Scientist: The target is a HIT family protein from Marinococcus, possibly just one domain of it, and the binder is a nanobody.

Target sequence: MMTSCVFCDWSLEPRQHVVIEHDTWAFLQLEEADRKGAVLEGAGVLIPKAHRETVFDLTPEEWHAMHALLQDVYQYMNDHYEPSGYTIGWNSGEIGGQHIRHAHMHVLPRYQDERLAGQGIRYMFKEGRNARALENHIRSLSYREDS

Starting design: QVQLVESGGGSVQAGGSLRLSCAASGNISSIGSMGWFRQAPGKEREGVAALSTSGGYTYYADSVKGRFTVSLDNAKNTVYLQMNSLKPEDTALYYCAAAEISLLYYDYPFDLFDYWGQGTQVTVSA

Co-folded model of the target and the binder:
């Protein structure tokens, strides 16, 4: 039975990287999310270091502390991905779509050239792959060839 | 390029068990997740079970929880689906699938699979 918590022991998923660490929170990304043109390019999660099962189990102090991390994540995202917008949210409980029972807030940078550009939170959780126009990036690199 | 080959399908009476296998070959070092889907006649394909290849995540559809178990043999690059207490509504064509992305952070992971097998039929008679 594989029931260990990847948000309590970050080494359980080797592709997981700690991007920003605060005292009681961390912002994590999977390494493939940092690839240009990746599905949900730049996406990551804010997680409390204490094992809280859902967003509703956060303490008021944790809620306050999360705001500081979110501001750092916003600055990091703007600097590294230059997104045009964000979709941010939580799933709580199995029926609400939460599959890891450790509270985590999704931060999804959004881009004008992605497949689902302009679609809000309802579509982001229901539709298939949302990736940027990788073909255009590859062709742009090929045509330029270090010019 | 990844190839996926399913086996183990067949016919069984309600209450019975089957074990599906899916062997992965090719550029398998790039695979972060594997899973199983099914499609019954006249219905949309639906996710059944998935896991990360690291072992840090497993997911089951509500309709199969407690009855089906997904597992991975890393040495053989083979994912299994143990199906117990089978019901007629489990009758479907079962597909193996793989994704380059680890599905760990995706709260609805079944939409992100890149590679697909040809499918193996499971038929459960009343």
């Amino acid at each position: 039975m594989m029931t260990s918590c990847v948000f309590c022991d970050w080494s359980l998923e080797p592709r997981q990287h700690v991007v920003i660490e605060h005292d009681t929170w961390a912002f994590l990304q999977l390494e493939e999310a940092d690839r240009k043109g990746a599905v949900l390019e730049g996406a990551g999660v804010l997680i409390p270091k204490a094992h809280r099962e859902t967003v509703f189990d956060l303490t008021p102090e944790e809620w306050h502390a999360m705001h500081a991390l979110l501001q750092d994540v916003y600055q990091y995202m703007n600097d590294h991905y230059e997104p045009s917008g964000y979709t941010i949210g939580w799933n709580s409980g199995e029926i609400g779509g939460q599959h890891i029972r450790h509270a985590h807030m999704h931060v999804l940078p959004r881009y004008q050239d992605e497949r689902l550009a302009g679609q809000g939170i309802r579509y982001m959780f229901k539709e298939g792959r949302n990736a940027r126009a990788l073909e255009n990036h590859i062709r742009s690199l090929s045509y330029r060839e270090d010019s | 390029q990844v190839q996926l080959v399913e086996s183990g399908g067949g016919s069984v009476q309600a209450g019975g068990s089957l074990r599906l296998s899916c062997a992965a070959s090719g550029n398998i070092s790039s695979i972060g997740s594997m899973g199983w889907f099914r499609q019954a006649p006249g219905k949309e394909r639906e996710g059944v079970a998935a896991l990360s290849t690291s072992g840090g995540y497993t997911y089951y559809a509500d309709s199969v929880k407690g009855r089906f178990t997904v597992s991975l043999d890393n040495a053989k690059n083979t994912v299994y689906l143990q199906m117990n207490s089978l019901k007629p509504e489990d009758t479907a064509l079962y597909y193996c699938a793989a994704a380059e992305i680890s599905l760990l952070y995706y709260d609805y992971p079944f939409d992100l699979f890149d590679y697909w097998g040809q499918g193996t039929q499971v038929t459960v008679s009343a």

How does the nanobody sit?

Colleague: The model cannot place it on the target with any confidence. All structures and outcomes here are computed, and none has been tested experimentally. Numbering runs sequentially along each chain, with no antibody scheme. Replacements are always in the binder, and each design is built on the running best and compared with it.

Scientist: What happens with G55D and Y57F in CDR2, plus D111E in CDR3?

Colleague: Without a dependable pose, the old residues have no known partners. This design ranks lower. Its placement is also uncertain, so contacts cannot say why, and the start remains the running best.

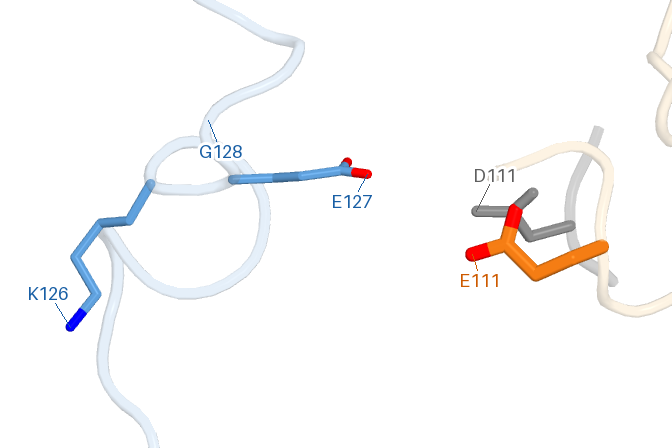
D111E near target Lys126, Glu127 and Gly128, with the old side chain gray, the new one orange and target residues blue. The close-ups each come from a single predicted structure, whose polar contacts are dashed; a bond that most other predictions lack is treated as absent in the text.

Scientist: And I101W, Y105N, D107I and Y108Q, all in CDR3?

Colleague: Again the originals have no assignable contacts. The model finds this design less likely to bind. The loop trades two aromatic rings for amides and gains hydrophobic bulk elsewhere, but no reliable pose shows which change matters.

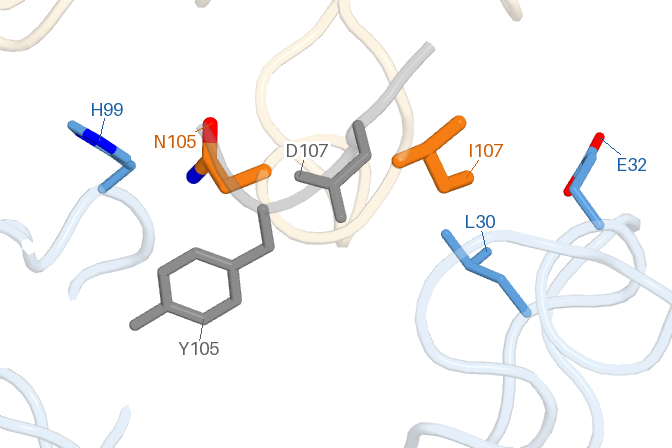
Y105N and D107I near target Leu30, Glu32 and His99, with the old binder laid onto the new pose.

Scientist: Suppose each loop gets one replacement: S29T in CDR1, S54H in CDR2 and Y105S in CDR3.

Colleague: What those residues touch at the start is unknown. The combination is predicted to be deleterious, and the nanobody still has no settled position. Both designs lacking binder Tyr105 fall behind, though each changes other residues too.

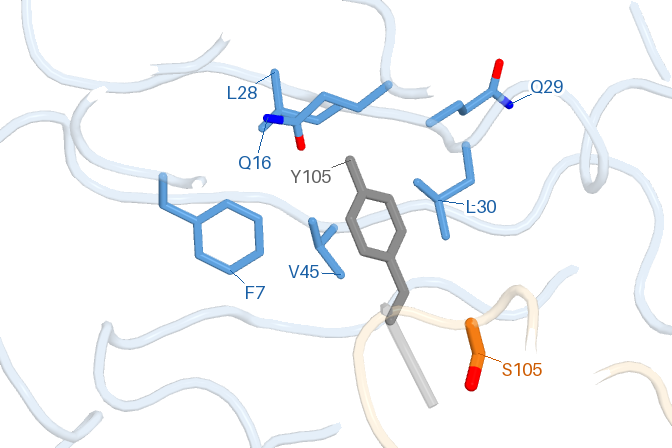
Y105S with target Phe7, Gln16, Leu30 and Val45.

Scientist: What about G56S in CDR2 with P109Y in CDR3?

Colleague: Neither the glycine nor the proline has an established partner. The pair is predicted to be about neutral. Both replacements can alter how a loop bends, but no trustworthy interface appears, and neither is kept.

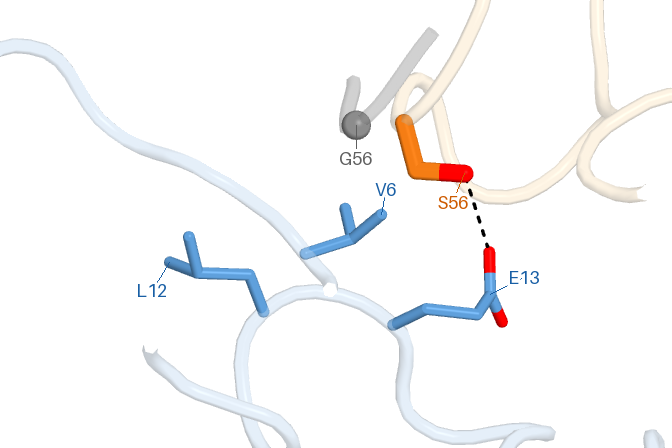
G56S beside target Val6, Leu12 and Glu13.

Scientist: How do G32A in CDR1 and L103D and Y108F in CDR3 fare?

Colleague: Starting from the same unplaced nanobody, they give a design that ranks lower. Turning a leucine into a charged aspartate is the sharpest chemical change, but with the pose unresolved I cannot blame it.

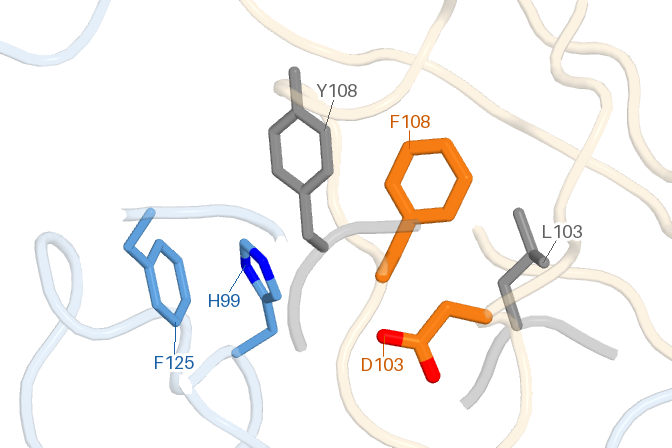
Y108F and L103D with target His99 and Phe125.

Scientist: And L103S together with Y105L?

Colleague: These CDR3 positions have no defined contacts beforehand. Binding becomes less likely, by the model, and no clear pose emerges. Leucine keeps position 105 hydrophobic, yet that is not enough here, at least alongside a serine at 103.

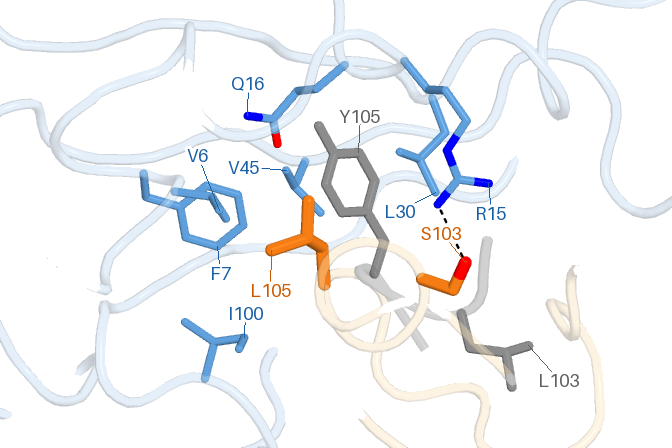
Y105L and L103S near target Val6, Phe7, Gln16 and Leu30.

Scientist: What of larger side chains in I31Y, G32N and Y57W, along with Y105R?

Colleague: The old residues span all three loops, with no known partners. The prediction is that the set is deleterious. This design cannot be placed reliably either, so there is no structural explanation.

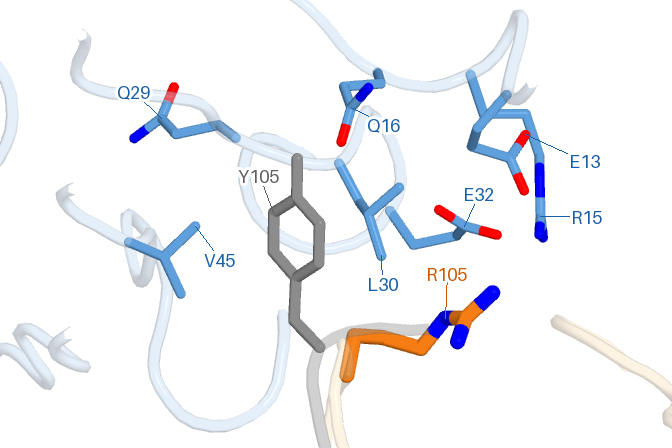
Y105R among target Glu13, Arg15, Gln16 and Glu32.

Scientist: Take Y57A in CDR2, with Y105I and D107E in CDR3.

Colleague: I cannot assign contacts to either tyrosine or the aspartate. The design ranks below the start, and its position stays uncertain. Asparagine, serine, leucine, arginine and isoleucine at binder position 105 have now all appeared in lower-ranking designs. That suggests the tyrosine is useful, although it is never replaced alone.

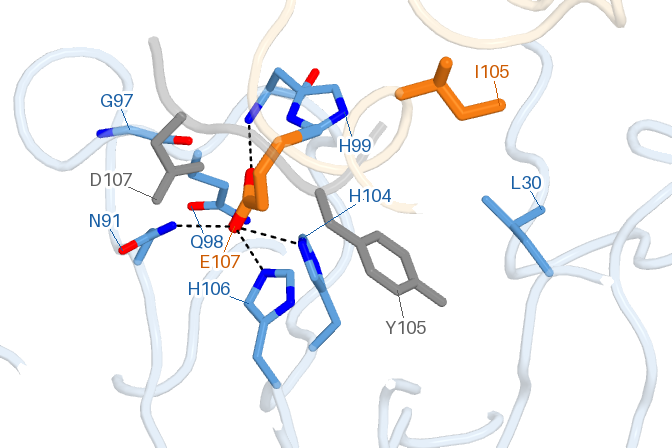
D107E and Y105I near target Leu30, Gly97 and His99, with the old binder laid onto the new pose.

Scientist: What do Y59W in CDR2 and L104F and Y106D in CDR3 do?

Colleague: Their original surroundings are undefined too. The ranking hardly moves, and the start is retained. Since neither design has a credible pose, this says little about what those positions tolerate in a formed interface.

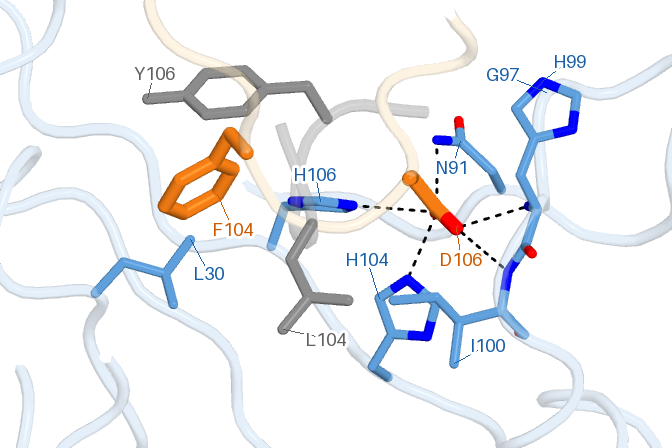
Y106D and L104F with target Leu30, His99, Ile100 and His106.

Scientist: How about G32R in CDR1, with D107N and P109Y in CDR3?

Colleague: None of the old residues has an identifiable partner. This design is more likely to bind, by the model, and becomes the running best with all three replacements. It also has a pose that can be interpreted. Binder Arg32 forms a salt bridge with target Glu31 and lies against target Arg15, despite the like charges of that residue and nearby target Arg35. Binder Asn107 rests on target Gly97 and hydrogen-bonds to its backbone, while binder Tyr109 makes no lasting contact. The new polar contacts plausibly anchor two loops, but the credit belongs to the set.

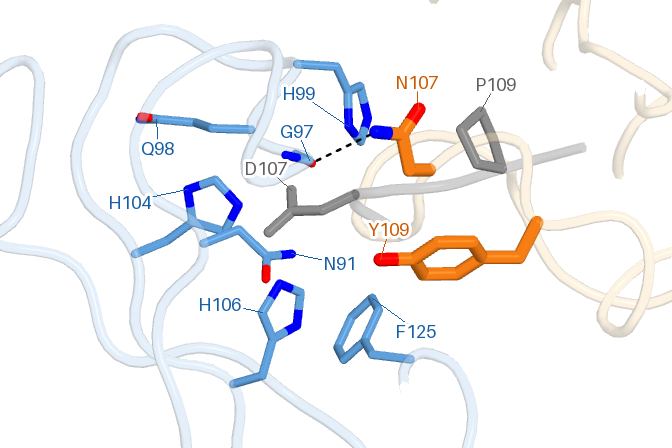
D107N and P109Y with target Asn91, Gly97, His99 and Phe125.

Scientist: On that background, what about G56S in CDR2 and L112F in CDR3?

Colleague: Binder Gly56 only grazes target Val6, Leu12 and Glu13, and binder Leu112 has no consistent contact. The design ranks far higher, so both replacements carry forward. Binder Ser56 now sits against target Glu13 and hydrogen-bonds to it, using a hydroxyl that glycine lacks. Binder Phe112 still makes no steady contact. Elsewhere, binder Arg32 gains packing and a salt bridge with target Glu32, while binder Leu104 leaves target Leu30.

The serine offers the more direct explanation, though it is not isolated. G56S was part of a neutral pair earlier, so it may help only once the loops are positioned.

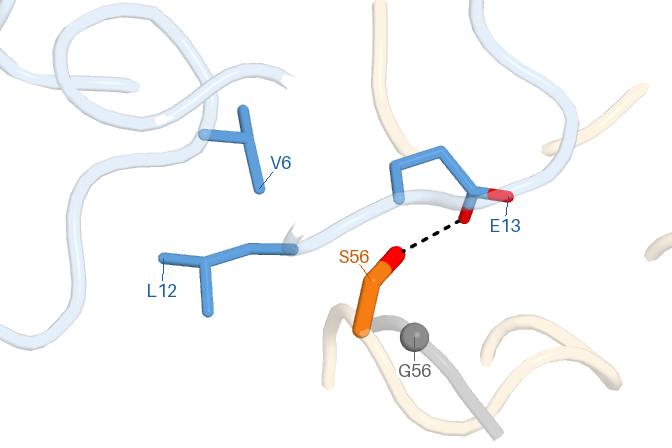
G56S next to target Val6, Leu12 and Glu13.

Scientist: What follows from S54R in CDR2 with L103Q, L104I and Y105A in CDR3?

Colleague: Binder Ser54 hydrogen-bonds to target Glu13 and touches Arg15. The backbones of binder Leu103 and Leu104 hydrogen-bond to target His99, and Leu104 also nestles against target Val6, Glu13 and Ile100. Binder Tyr105 lies among target Phe7, Gln16, Gln29, Leu30 and Val45, hydrogen-bonding to Gln16.

The replacements are predicted to be strongly deleterious, and the defined pose disappears. Alanine probably leaves the tyrosine's site largely empty, and an arginine at 54 may crowd a spot suited to serine. Their separate costs are unknown.

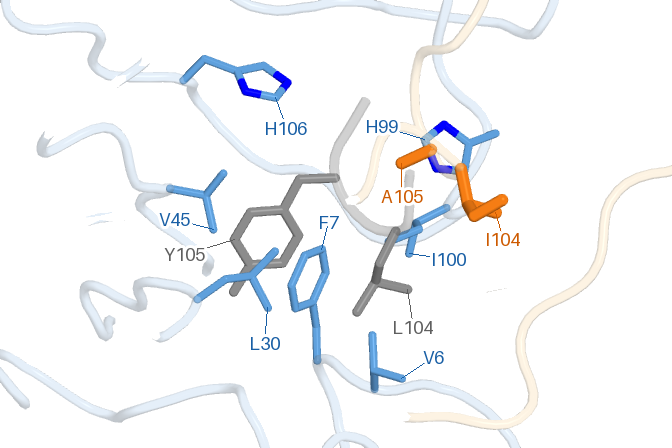
Y105A and L104I near target Val6, Phe7, Leu30 and Ile100, with the variant laid onto the earlier design's pose.

Scientist: And I101T, Y105F, Y106F and N107D in CDR3?

Colleague: Binder Ile101 leans on target Leu40, and binder Tyr106 on target Leu40 and His106. Binder Tyr105 occupies the site just described, and binder Asn107 now only brushes target Gly97 and His99. By the model, this design is far less likely to bind, and it can no longer be placed reliably. Phenylalanine at 105 cannot hydrogen-bond to target Gln16 through its side chain, threonine offers target Leu40 less hydrophobic surface, and aspartate restores a charge at 107. Any of these could contribute.

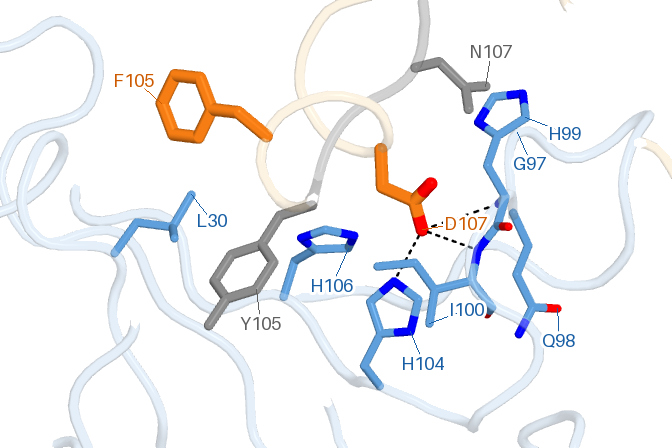
Y105F and N107D with target Leu30, Gly97, His99 and His104.

Scientist: What about S52G in CDR2, with Y108F, F110E and D114L in CDR3?

Colleague: None of the four old residues touches the target consistently. The set is predicted to be beneficial and joins the running best. The new residues make no steady contacts either. However, binder Phe112 now reaches target Leu40, while binder Tyr57 loses its contact with target His99 and binder Leu103 loses its backbone hydrogen bond to the same residue. The loops may settle differently, but the contacts do not clearly explain the gain.

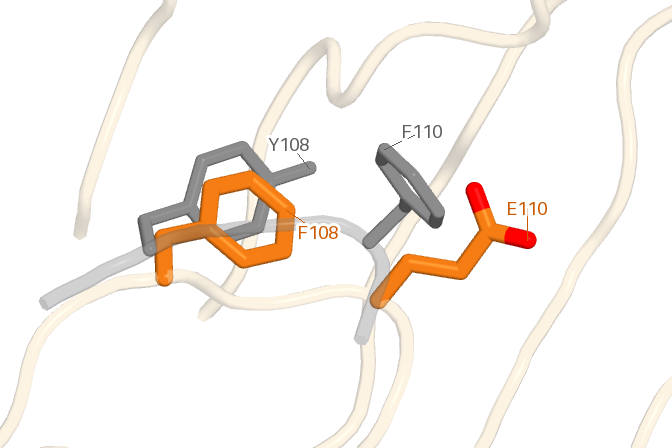
Y108F and F110E, with no target residue close enough to be drawn.

Scientist: Consider S54R in CDR2 with I101V and L104I in CDR3.

Colleague: Binder Ser54 hydrogen-bonds to target Glu13 and now touches Pro14. Binder Ile101 covers target Val39 and Leu40, and binder Leu104 still meets target Val6, Glu13 and Ile100. The design ranks far lower, and its pose becomes uncertain. Valine shortens the reach at 101, and isoleucine branches closer to the backbone than leucine, so shape may matter even among similar hydrophobic residues. S54R and L104I occur together in two steep falls, which casts suspicion on them without separating them.

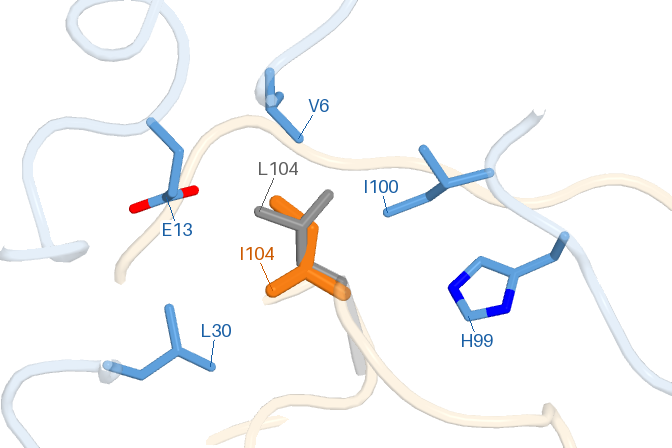
L104I with target Val6, Glu13, Leu30 and Ile100.

Scientist: And N107I with F112Y in CDR3?

Colleague: Binder Asn107 now lies against target Gly97 and His99, hydrogen-bonding to the histidine, and binder Phe112 presses on target Leu40. The model makes this design less likely to bind, so neither replacement stays. Binder Ile107 keeps the Gly97 contact but loses His99, and binder Tyr112 only skims Leu40. Losing the amide's hydrogen bond and loosening a hydrophobic contact could each account for the drop.

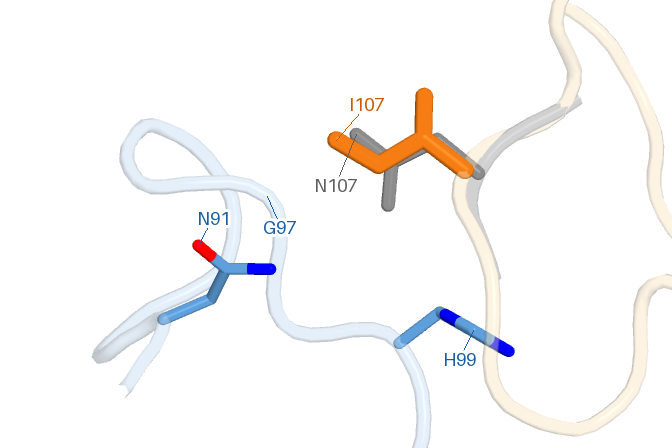
N107I beside target Asn91, Gly97 and His99.

Scientist: Which design is best overall?

Colleague: The one carrying G32R, S52G, G56S, D107N, Y108F, P109Y, F110E, L112F and D114L. It ranks far above the start, with moderate confidence in its predicted interface.

Final design: QVQLVESGGGSVQAGGSLRLSCAASGNISSIRSMGWFRQAPGKEREGVAALGTSGSYTYYADSVKGRFTVSLDNAKNTVYLQMNSLKPEDTALYYCAAAEISLLYYNFYEDFFLYWGQGTQVTVSA

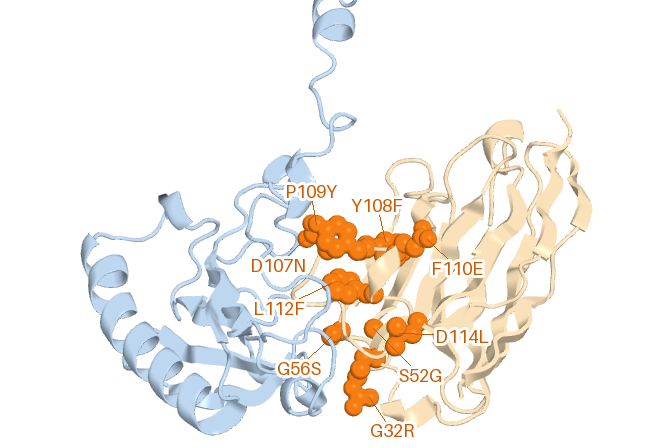
The whole final complex, with the target pale blue, the binder pale orange and side chains that differ from the start as orange spheres.

Scientist: So what does this target want from a binder?

Colleague: The predictions favor a largely hydrophobic CDR3 core with polar anchors around it. Binder Tyr105 supplies a ring for the site lined by target Phe7, Leu30 and Val45, plus a hydrogen bond to Gln16. Binder Leu104 fits against target Val6 and Ile100, while binder Ile101, Tyr106 and Phe112 gather around target Leu40.

Around that core, the model prefers small hydroxyl side chains at binder positions 54 and 56 for target Glu13, an arginine at 32 for target Glu31 and Glu32, and an asparagine at 107 for target Gly97 and His99. Binder Glu44, in the framework, adds a salt bridge to target Arg129.

The predictions argue against replacing binder Tyr105, enlarging Ser54, reshaping Ile101 or Leu104, or putting an acidic or hydrophobic residue at 107. Since every replacement comes with others, these are preferences inferred from combinations.